# Designing a minibinder for ribosomal protein bL12

The target was large ribosomal subunit protein bL12.

Target sequence: MNNKELKKQLVEQLSGLTVLEMSDLVKELEQTWGVSAAAPVASVVAGISSGGAAEGEVAAQAATEFDVVLKGATDPSAQIPLIKELKSLCGLSLRDSKEAVEEVCAGKPRMIKGKVEKAEAEELAKKLKAAGAIVEVSASTD

Starting binder sequence: SFEMRVMIMKMLLRRAKRLIKTASPEERRELGRTAESLLRVMESNLARMRRAPGVSPELIRELENLIDDTEMWILRNP

Modelled complex:
């Protein structure tokens, strides 16, 4: 038995999976490979909703806190890169990130990060602009 | 092994891309859910690979590219 033959057999079997078989297999992989430890994404989402993310604890600065507001995308081709960047930066699910981008492009600006220090807000805005976002950093009013 | 895990995840994405071509509307929805689960599996293993000693940088980058491909595929096939 060698590794090359094992890989060939796996490729063959995986290439023949039905939709249902694939769904069941991926569920098994989630359980077997310990995906449950990956729940930190939910923590970041809570920060977006409240605007008081733990990362914003650099409140040792006496300066005004800042909000990052997503206003749209520079063009339709930027939506997919923006969705991926938003997911990465804010810890949203891919689906929630897609919905957020679609909403802002329909004219409903959305605060994606709130009450963070100026340097953090500017870095987030810079990354989003590089992905094609129209984004504003404004001082928090609360 | 992480190499084997990456290969398995790669083949699963490849199979999903073939299945979507003839999928019914219900099967498309199931494939979407499955791809999102697969993405979670990929991200968890990437985190583990980055912490584990001795994992080659090339394997880590291969999984990063696979994650990127999976995200793009999910977004293009709602």
């Amino acid at each position: 038995m060698n590794n090359k033959e094992l890989k060939k057999q796996l490729v063959e079997q995986l290439s023949g999976l039905t939709v249902l078989e694939m769904s069941d297999l991926v569920k098994e992989l989630e359980q077997t490979w310990g995906v449950s430890a990956a729940a930190p994404v939910a923590s970041v989402v809570a920060g977006i909703s409240s605007g008081g993310a733990a990362e914003g604890e650099v409140a040792a600065q006496a300066a005004t806190e800042f909000d990052v507001v997503l206003k749209g995308a520079t063009d339709p081709s930027a939506q997919i890169p923006l969705i991926k960047e938003l997911k990465s930066l804010c810890g949203l699910s891919l689906r929630d990130s897609k919905e957020a981008v679609e909403e802002v492009c329909a004219g409903k600006p959305r605060m994606i990060k709130g009450k963070v220090e100026k340097a953090e807000a500017e870095e987030l805005a810079k990354k989003l602009k590089a992905a094609g976002a129209i984004v504003e950093v404004s001082a928090s009013t609360d | 092994s992480f190499e084997m895990r990456v290969m398995i995840m790669k083949m699963l994405l490849r199979r999903a891309k073939r299945l979507i071509k003839t999928a019914s509307p219900e099967e498309r929805r199931e494939l979407g859910r499955t791809a999102e689960s697969l993405l979670r599996v990929m991200e968890s293993n990437l985190a583990r690979m980055r912490r584990a000693p001795g994992v080659s940088p090339e394997l880590i980058r291969e999984l990063e590219n696979l994650i990127d491909d999976t995200e793009m595929w999910i977004l293009r096939n709602p």

All structures here were computed, and each effect reflects a model's assessment of the interface, not a measurement.

## Target Trp33 and the basic side chains

Round 1 changed binder Met9 to Leu, Glu36 to Arg and Asn45 to Val. The predicted effect was negative, so the starting design remained the parent sequence. Leu9 still lay against target Trp33, and Val45 joined it there. On the binder's helix 2, however, Glu36 had formed a salt bridge with target Arg95, whereas Arg36 found no lasting partner. Placing a positive charge near another was a plausible cause.

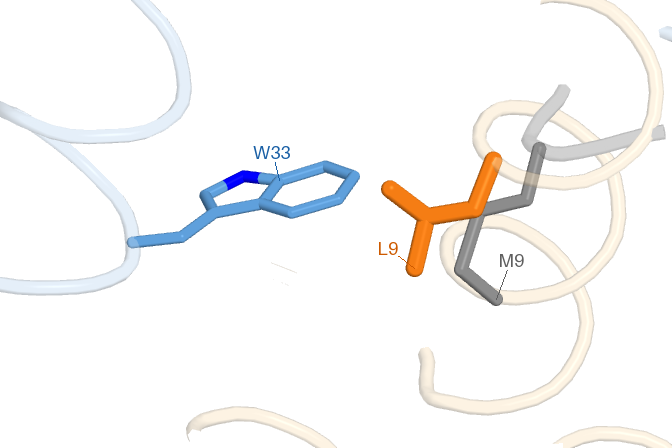
Binder Met9 to Leu beside target Trp33, with the old side chain in gray, the new one in orange and the target in blue. Each close-up shows one of several predicted models, with close polar atoms joined by dashes; the text follows the consensus of the predictions, so the two can differ.

Round 2 substituted binder Lys10 to Arg, Ser37 to Thr and Arg48 to Met. The modelled interface was essentially unchanged, and the parent sequence was kept. Thr37, with its extra methyl group, sat more fully against target Val26 and Glu30, and Met48 reached target Ala37. Binder position 10 stayed out of contact, while binder Leu12 lost target Leu25. The added contacts brought no net benefit.

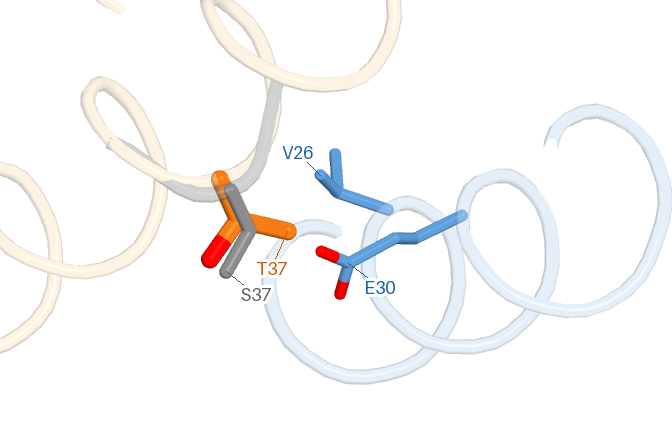
Binder Ser37 to Thr, with target Val26 and Glu30.

In round 3, binder Ala16 to Phe, Glu36 to Gln and Asp68 to Tyr were predicted to destabilize the complex and were dropped. Two salt bridges disappeared, from binder Glu36 to target Arg95 and from binder Asp68 to target Lys84. Tyr68 rested on target Ile80 instead, and Phe16 met target Met22 as alanine had. The aromatic rings apparently could not make up for the lost charge pairs.

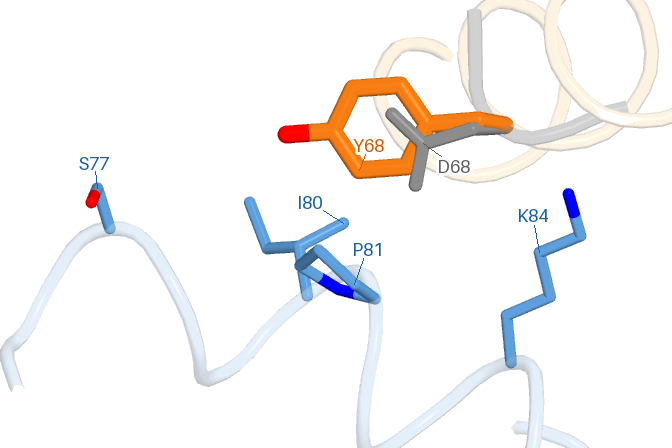
Binder Asp68 to Tyr near target Ser77, Ile80, Pro81 and Lys84, with the old binder overlaid on the new pose.

Round 4 combined binder Ser44 to Ala, Glu71 to Leu and Ile74 to Thr, a set that was expected to hurt and was not kept. On helix 3, Leu71 traded a salt bridge with target Lys87 for contact with target Leu94, but binder Thr74 and Leu75 both lost their hold on that leucine. Ala44 only grazed the target. Either the missing charge or the thinner nonpolar cover could have mattered.

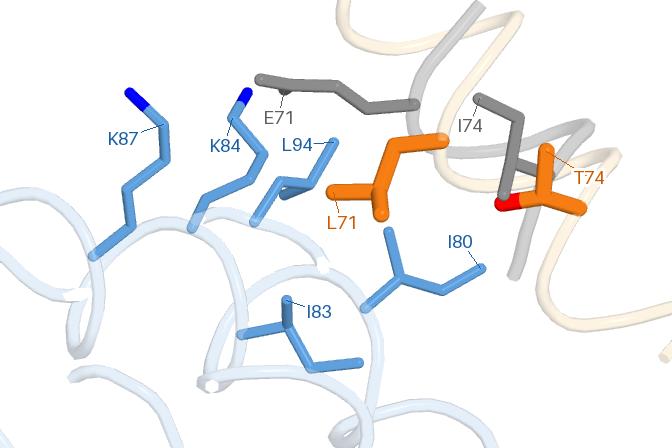
Binder Glu71 to Leu and Ile74 to Thr, with target Ile80, Ile83, Lys84, Lys87 and Leu94.

Round 5 changed binder Arg5 to His, Arg33 to Asp and Asn77 to Pro. The modelled interface improved, and this became the parent sequence. Where binder Arg33 had lacked a partner, Asp33 formed a salt bridge with target Arg95. Binder Glu36 gained hydrogen bonds to the backbone of target Leu94 and Arg95, and binder Ile74 also reached that arginine. His5 kept the contact with target Trp33, and Pro77 sat in a loop off the interface. The charge reversal was the likeliest contributor, though it was not tested alone.

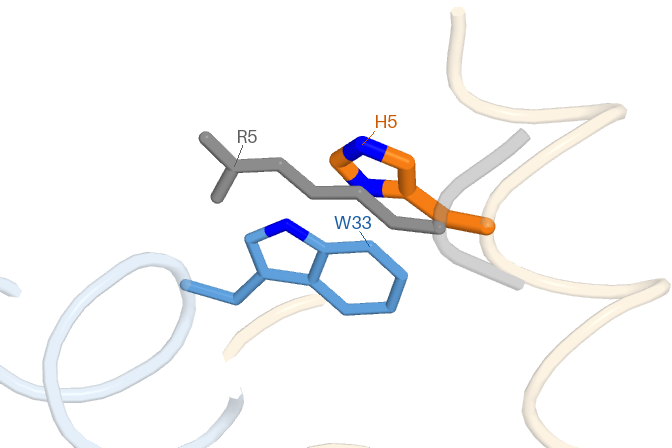
Binder Arg5 to His beside target Trp33.

## The middle of helix 2 and its neighbouring helices

With binder Met4 to Gln, Leu38 to Asp and Leu39 to Trp in round 6, the predicted effect was strongly negative, and the parent sequence stayed. Previously, Leu39 had leaned on target Lys87, while Met4 and Leu38 had brushed target Leu10 and Val26, respectively. The variant could not be placed reliably on the target, leaving no new contacts to interpret. A charge and a bulky ring in place of two leucines may have disturbed the helical bundle.

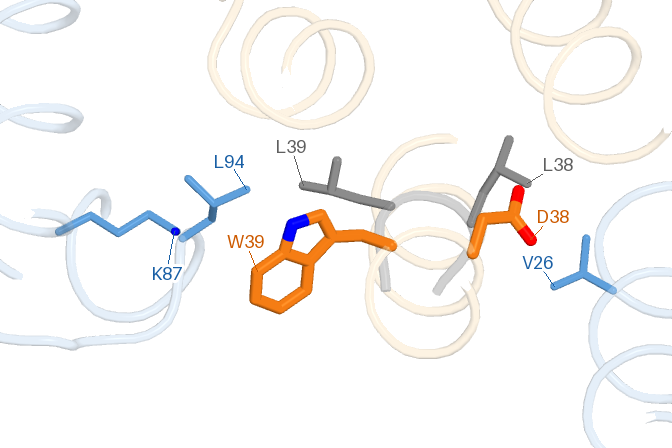
Binder Leu39 to Trp and Leu38 to Asp, with target Val26, Lys87 and Leu94.

Round 7 tried binder Glu27 to Asp and Leu38 to Phe. The modelled interface deteriorated, and neither was retained. Asp27 still met target Val19, and Phe38 reached target Met22 and Val26 more fully than leucine had. Meanwhile, binder Ile8 lost target Trp33, so the larger ring may have made its contacts at the expense of helix 1.

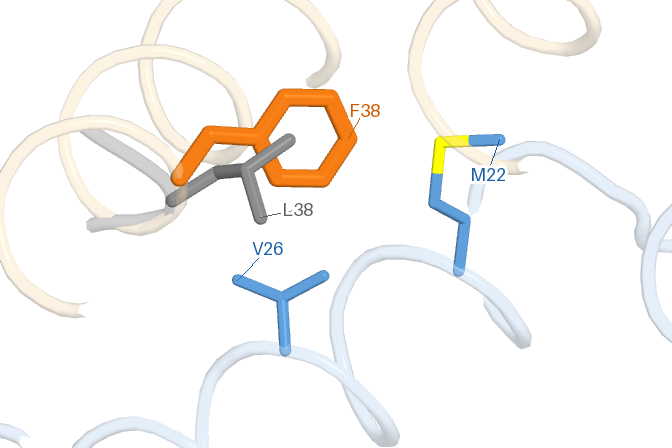
Binder Leu38 to Phe, with target Met22 and Val26.

Round 8 brought binder Met11 to Thr and Leu75 to Ile, which together were predicted to stabilize the complex and entered the parent sequence. The smaller Thr11 preserved contact with target Val11 and Leu14, and binder Met7 now reached that valine too, although helix 1 shed some other contacts. Ile75 stayed against target Ile83 and Leu94 and made a backbone hydrogen bond to target Lys98. The two beta-branched residues may have let the helices settle more comfortably.

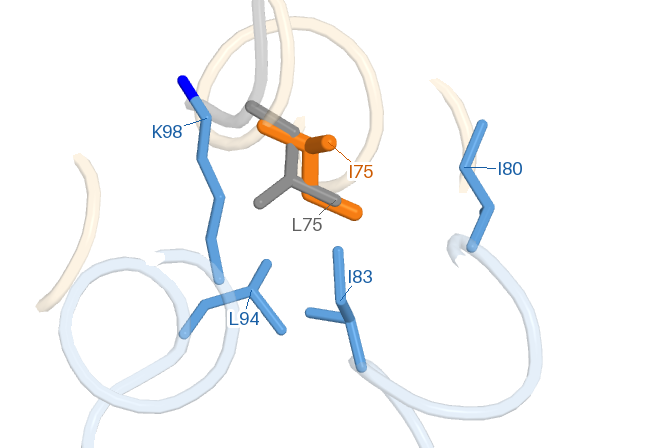
Binder Leu75 to Ile among target Ile80, Ile83, Leu94 and Lys98.

## The target's first helix and its Leu94 region

In round 9, binder Met7 to Gln, Thr34 to Ser and Glu71 to Gly were expected to hurt considerably and were discarded. Gln7 lost target Leu10, and Ser34 lost target Met22. Gly71 gave up a salt bridge, which in this parent sequence ran to target Lys84, and the hydrogen bond from binder Ile75 to target Lys98 also went. Each substitution removed a contact, and glycine may additionally have loosened helix 3.

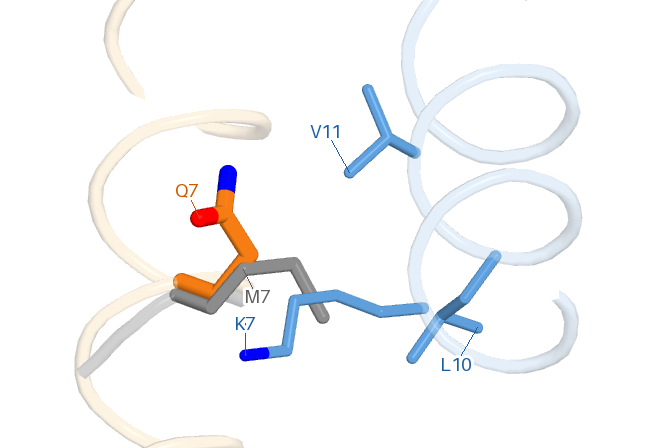
Binder Met7 to Gln, with target Lys7, Leu10 and Val11.

Round 10 changed binder Glu3 to Asp, Glu36 to Ile and Ser44 to Ala. The modelled interface deteriorated sharply, leaving the parent sequence in place. Binder positions 3 and 44 had been peripheral, but Glu36 had engaged both the charge of target Arg95 and the backbone of target Leu94 and Arg95. Ile36 still touched the arginine, but its hydrocarbon side chain could supply neither polar interaction, which probably explained much of the decline.

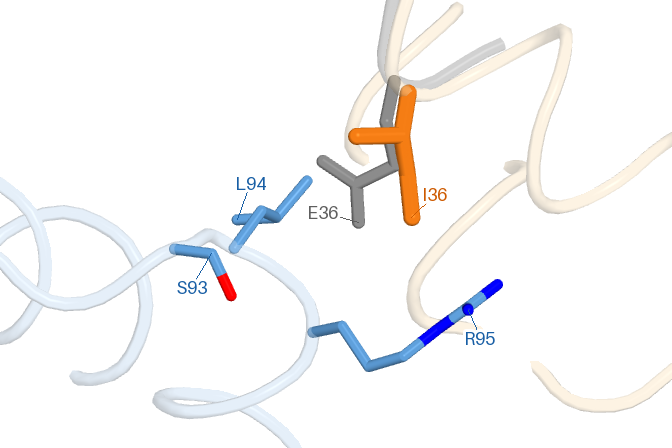
Binder Glu36 to Ile, with target Ser93, Leu94 and Arg95.

Round 11 substituted binder Met7 to Gly, Glu36 to Gln and Ser44 to Gln. These were predicted to destabilize the complex greatly and were not carried forward. Gln44 gained a hydrogen bond to the backbone of target Trp33, but Gly7 surrendered nearly all contact with the target's first helix. Gln36, similar to glutamate in size but neutral, only skimmed target Ser93, Leu94 and Arg95, suggesting that the charge itself mattered there.

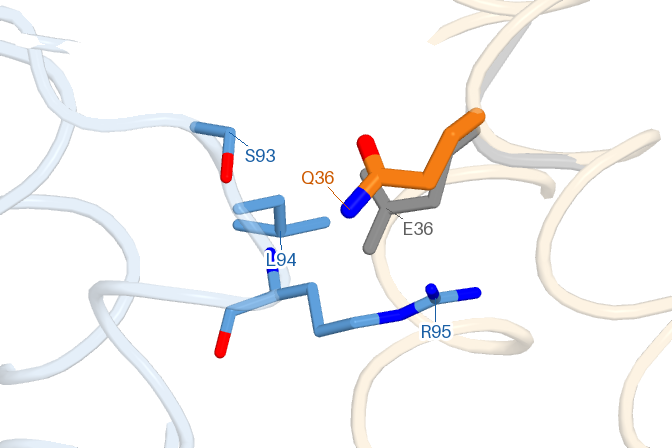
Binder Glu36 to Gln beside target Ser93, Leu94 and Arg95.

For binder Asn45 to Asp and Ile74 to Leu in round 12, the predicted effect was negative, and the pair was set aside. Asp45 remained at the fringe of target Trp33, and Leu74 kept target Leu94 and Arg95, so their own contacts offered no explanation. Losses elsewhere hinted at a shift in fit: hydrogen bonds from binder Ser37 to target Glu30 and from binder Ile75 to target Lys98 both disappeared.

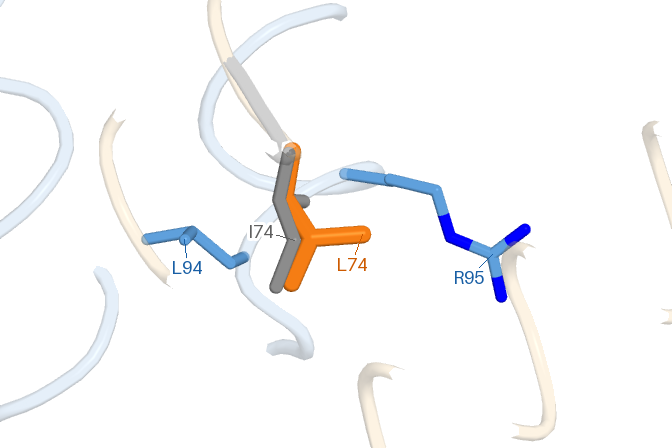
Binder Ile74 to Leu, with target Leu94 and Arg95.

## Around target Val19

Round 13 combined binder Leu19 to Phe, Glu30 to Asp and Met72 to Ala. The set was expected to hurt substantially and was dropped. Phe19 spread beyond target Val19 onto target Leu17, Thr18 and Met22. The shorter Asp30, however, lost the hydrogen bond to target Ser23, and Ala72 no longer reached target Ile80. Those shortened side chains may have outweighed the broader contact, or the ring itself may have fitted poorly.

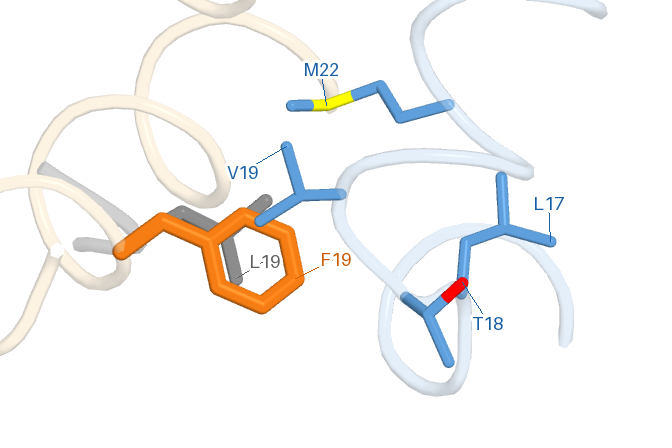
Binder Leu19 to Phe, with target Leu17, Thr18, Val19 and Met22.

After binder Leu19 to Glu, Gly32 to Thr and Asp33 to Tyr in round 14, the modelled interface deteriorated markedly, and the parent sequence stood. Glu19 put a charge against nonpolar target Val19, Thr32 made no lasting contact, and Tyr33 could not maintain the salt bridge with target Arg95. Binder Ala16 and Thr34 also lost target Met22. The chemistry thus appeared mismatched in two separate places.

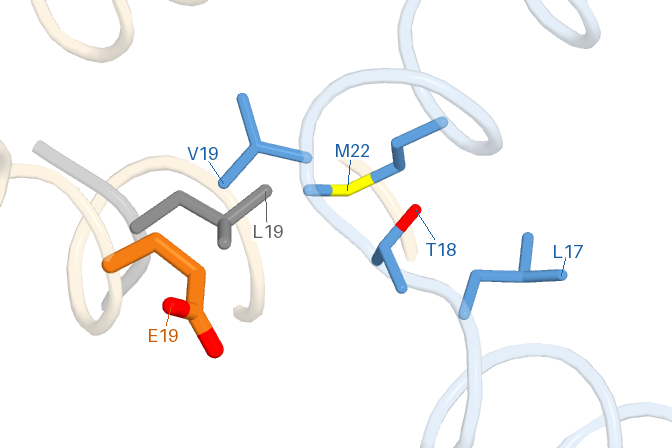
Binder Leu19 to Glu near target Leu17, Thr18, Val19 and Met22.

Round 15 paired binder Leu31 to Phe with Asp33 to Ile. The predicted effect was strongly negative, and neither was kept. Phe31 met target Val19 as leucine had, but Ile33 lost the salt bridge with target Arg95. Binder Glu36 also slipped from target Ser93 and Leu94, suggesting that Asp33 had helped hold this stretch of helix 2 in position.

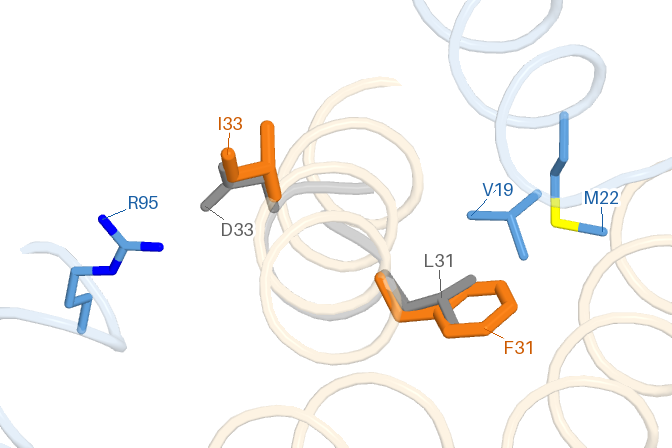
Binder Leu31 to Phe and Asp33 to Ile, with target Val19, Met22 and Arg95.

In round 16, binder Glu30 to Gln, Arg48 to Met and Asn65 to Arg were expected to help, and all three joined the parent sequence. Gln30 kept the contact with target Val19 and the hydrogen bond to target Ser23, which seemed to depend on reach more than charge. Met48 gave up a hydrogen bond to the backbone of target Trp33, and Arg65 had no regular target partner. Binder Arg29 gained a backbone hydrogen bond to target Arg95, but with other contacts lost, the improvement had no clear explanation.

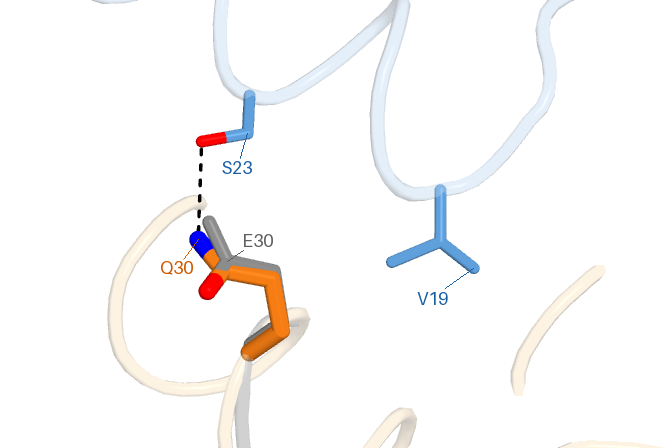
Binder Glu30 to Gln, with target Val19 and Ser23.

## Helix 1 against target Val11

Round 17 changed binder Thr11 to Ile and Glu43 to Gln. The pair was predicted to destabilize the complex and was not adopted. Ile11 touched target Val11 and Leu14 just as threonine had, while on helix 2 the neutral Gln43 lost the salt bridge with target Lys87. That charge pair was the more visible cost, although a penalty from isoleucine could not be excluded.

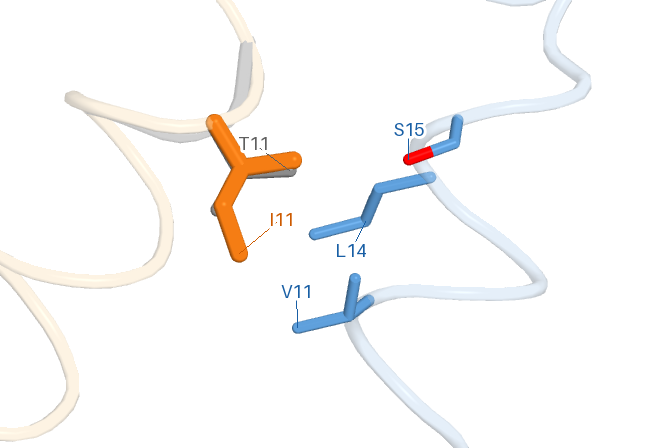
Binder Thr11 to Ile, with target Val11, Leu14 and Ser15.

Round 18 tried binder Met7 to Leu, Lys17 to Gln and Ala47 to Gly. The predicted effect was neutral, so the parent sequence remained. Leu7 preserved methionine's contacts with target Lys7 and Val11, in keeping with their similar size and nonpolar character. Binder positions 17 and 47 had no persistent target contact before or after.

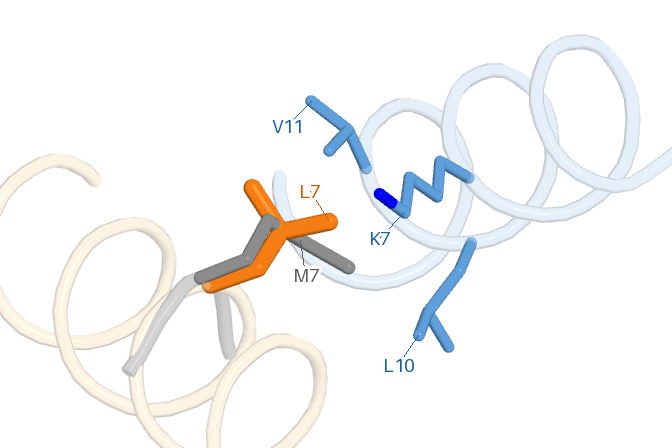
Binder Met7 to Leu, with target Lys7, Leu10 and Val11.

Round 19 made only binder Met7 to Leu and Lys17 to Gln, and the modelled interface held steady, with no update to the parent sequence. Leu7 again met target Lys7 and Val11, and Gln17 stayed off the interface. Comparison with round 18 suggested that alanine or glycine at binder position 47 made little difference.

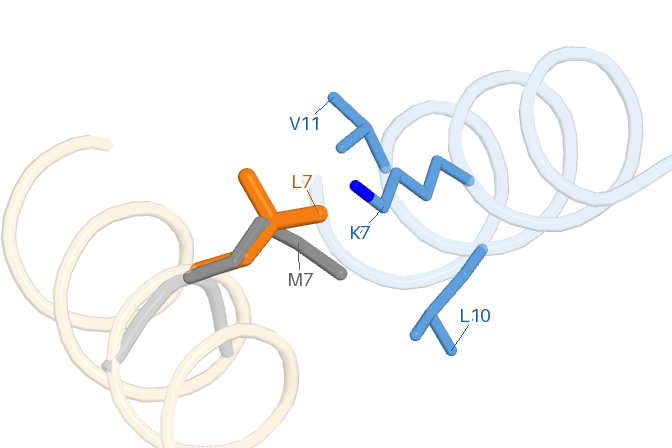
Binder Met7 to Leu beside target Lys7, Leu10 and Val11.

## The whole interface

The best design was the one from round 16, whose modelled interface was confidently placed and greatly improved over the start. It carried Arg5 to His, Met11 to Thr, Glu30 to Gln, Arg33 to Asp, Arg48 to Met, Asn65 to Arg, Leu75 to Ile and Asn77 to Pro.

Final binder sequence: SFEMHVMIMKTLLRRAKRLIKTASPEERRQLGDTAESLLRVMESNLAMMRRAPGVSPELIRELERLIDDTEMWIIRPP

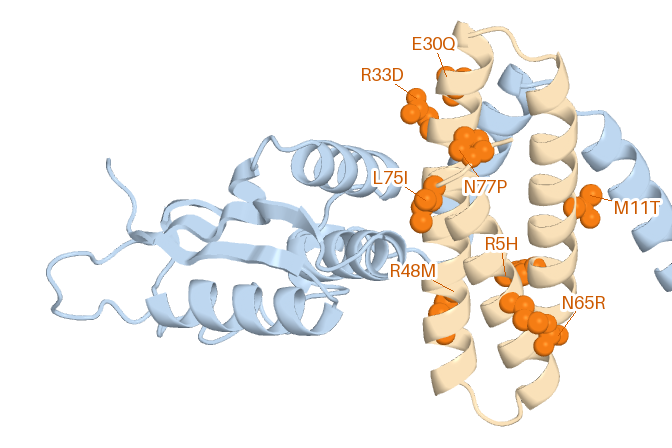
The final complex, with the target in pale blue, the binder in pale orange and side chains that differ from the start as orange spheres.

The predictions favored acidic binder residues facing the target's basic ones: Asp33 and Glu36 at target Arg95, Glu43 at target Lys87, and Glu71 at target Lys84. Substitutions came in groups, so individual roles were inferred, but every variant that removed one of these acids fared worse.

Elsewhere, the favored surface was largely nonpolar. Methionine or leucine at binder position 7, with Ile8 and a compact Thr11, lined the target's first helix. Binder Leu19 and Leu31 covered target Val19, binder Thr34 met target Met22 and Val26, and binder His5, Ile8, Met9 and Val41 gathered around target Trp33. Binder Ile74 and Ile75 lay against target Leu94. Hydrogen bonds completed the fit, from binder Arg15 to the target backbone and from a side chain as long as binder Gln30 to target Ser23.

The predictions argued against neutralizing or reversing those acids, shortening binder positions 30, 34 or 72, putting glycine at 7 or 71, and placing a charge at 19 or 38. No set that introduced phenylalanine, tyrosine or tryptophan was expected to help, even when the ring touched more of the target. The models favored matched charges and closely fitting, medium-sized side chains over added bulk.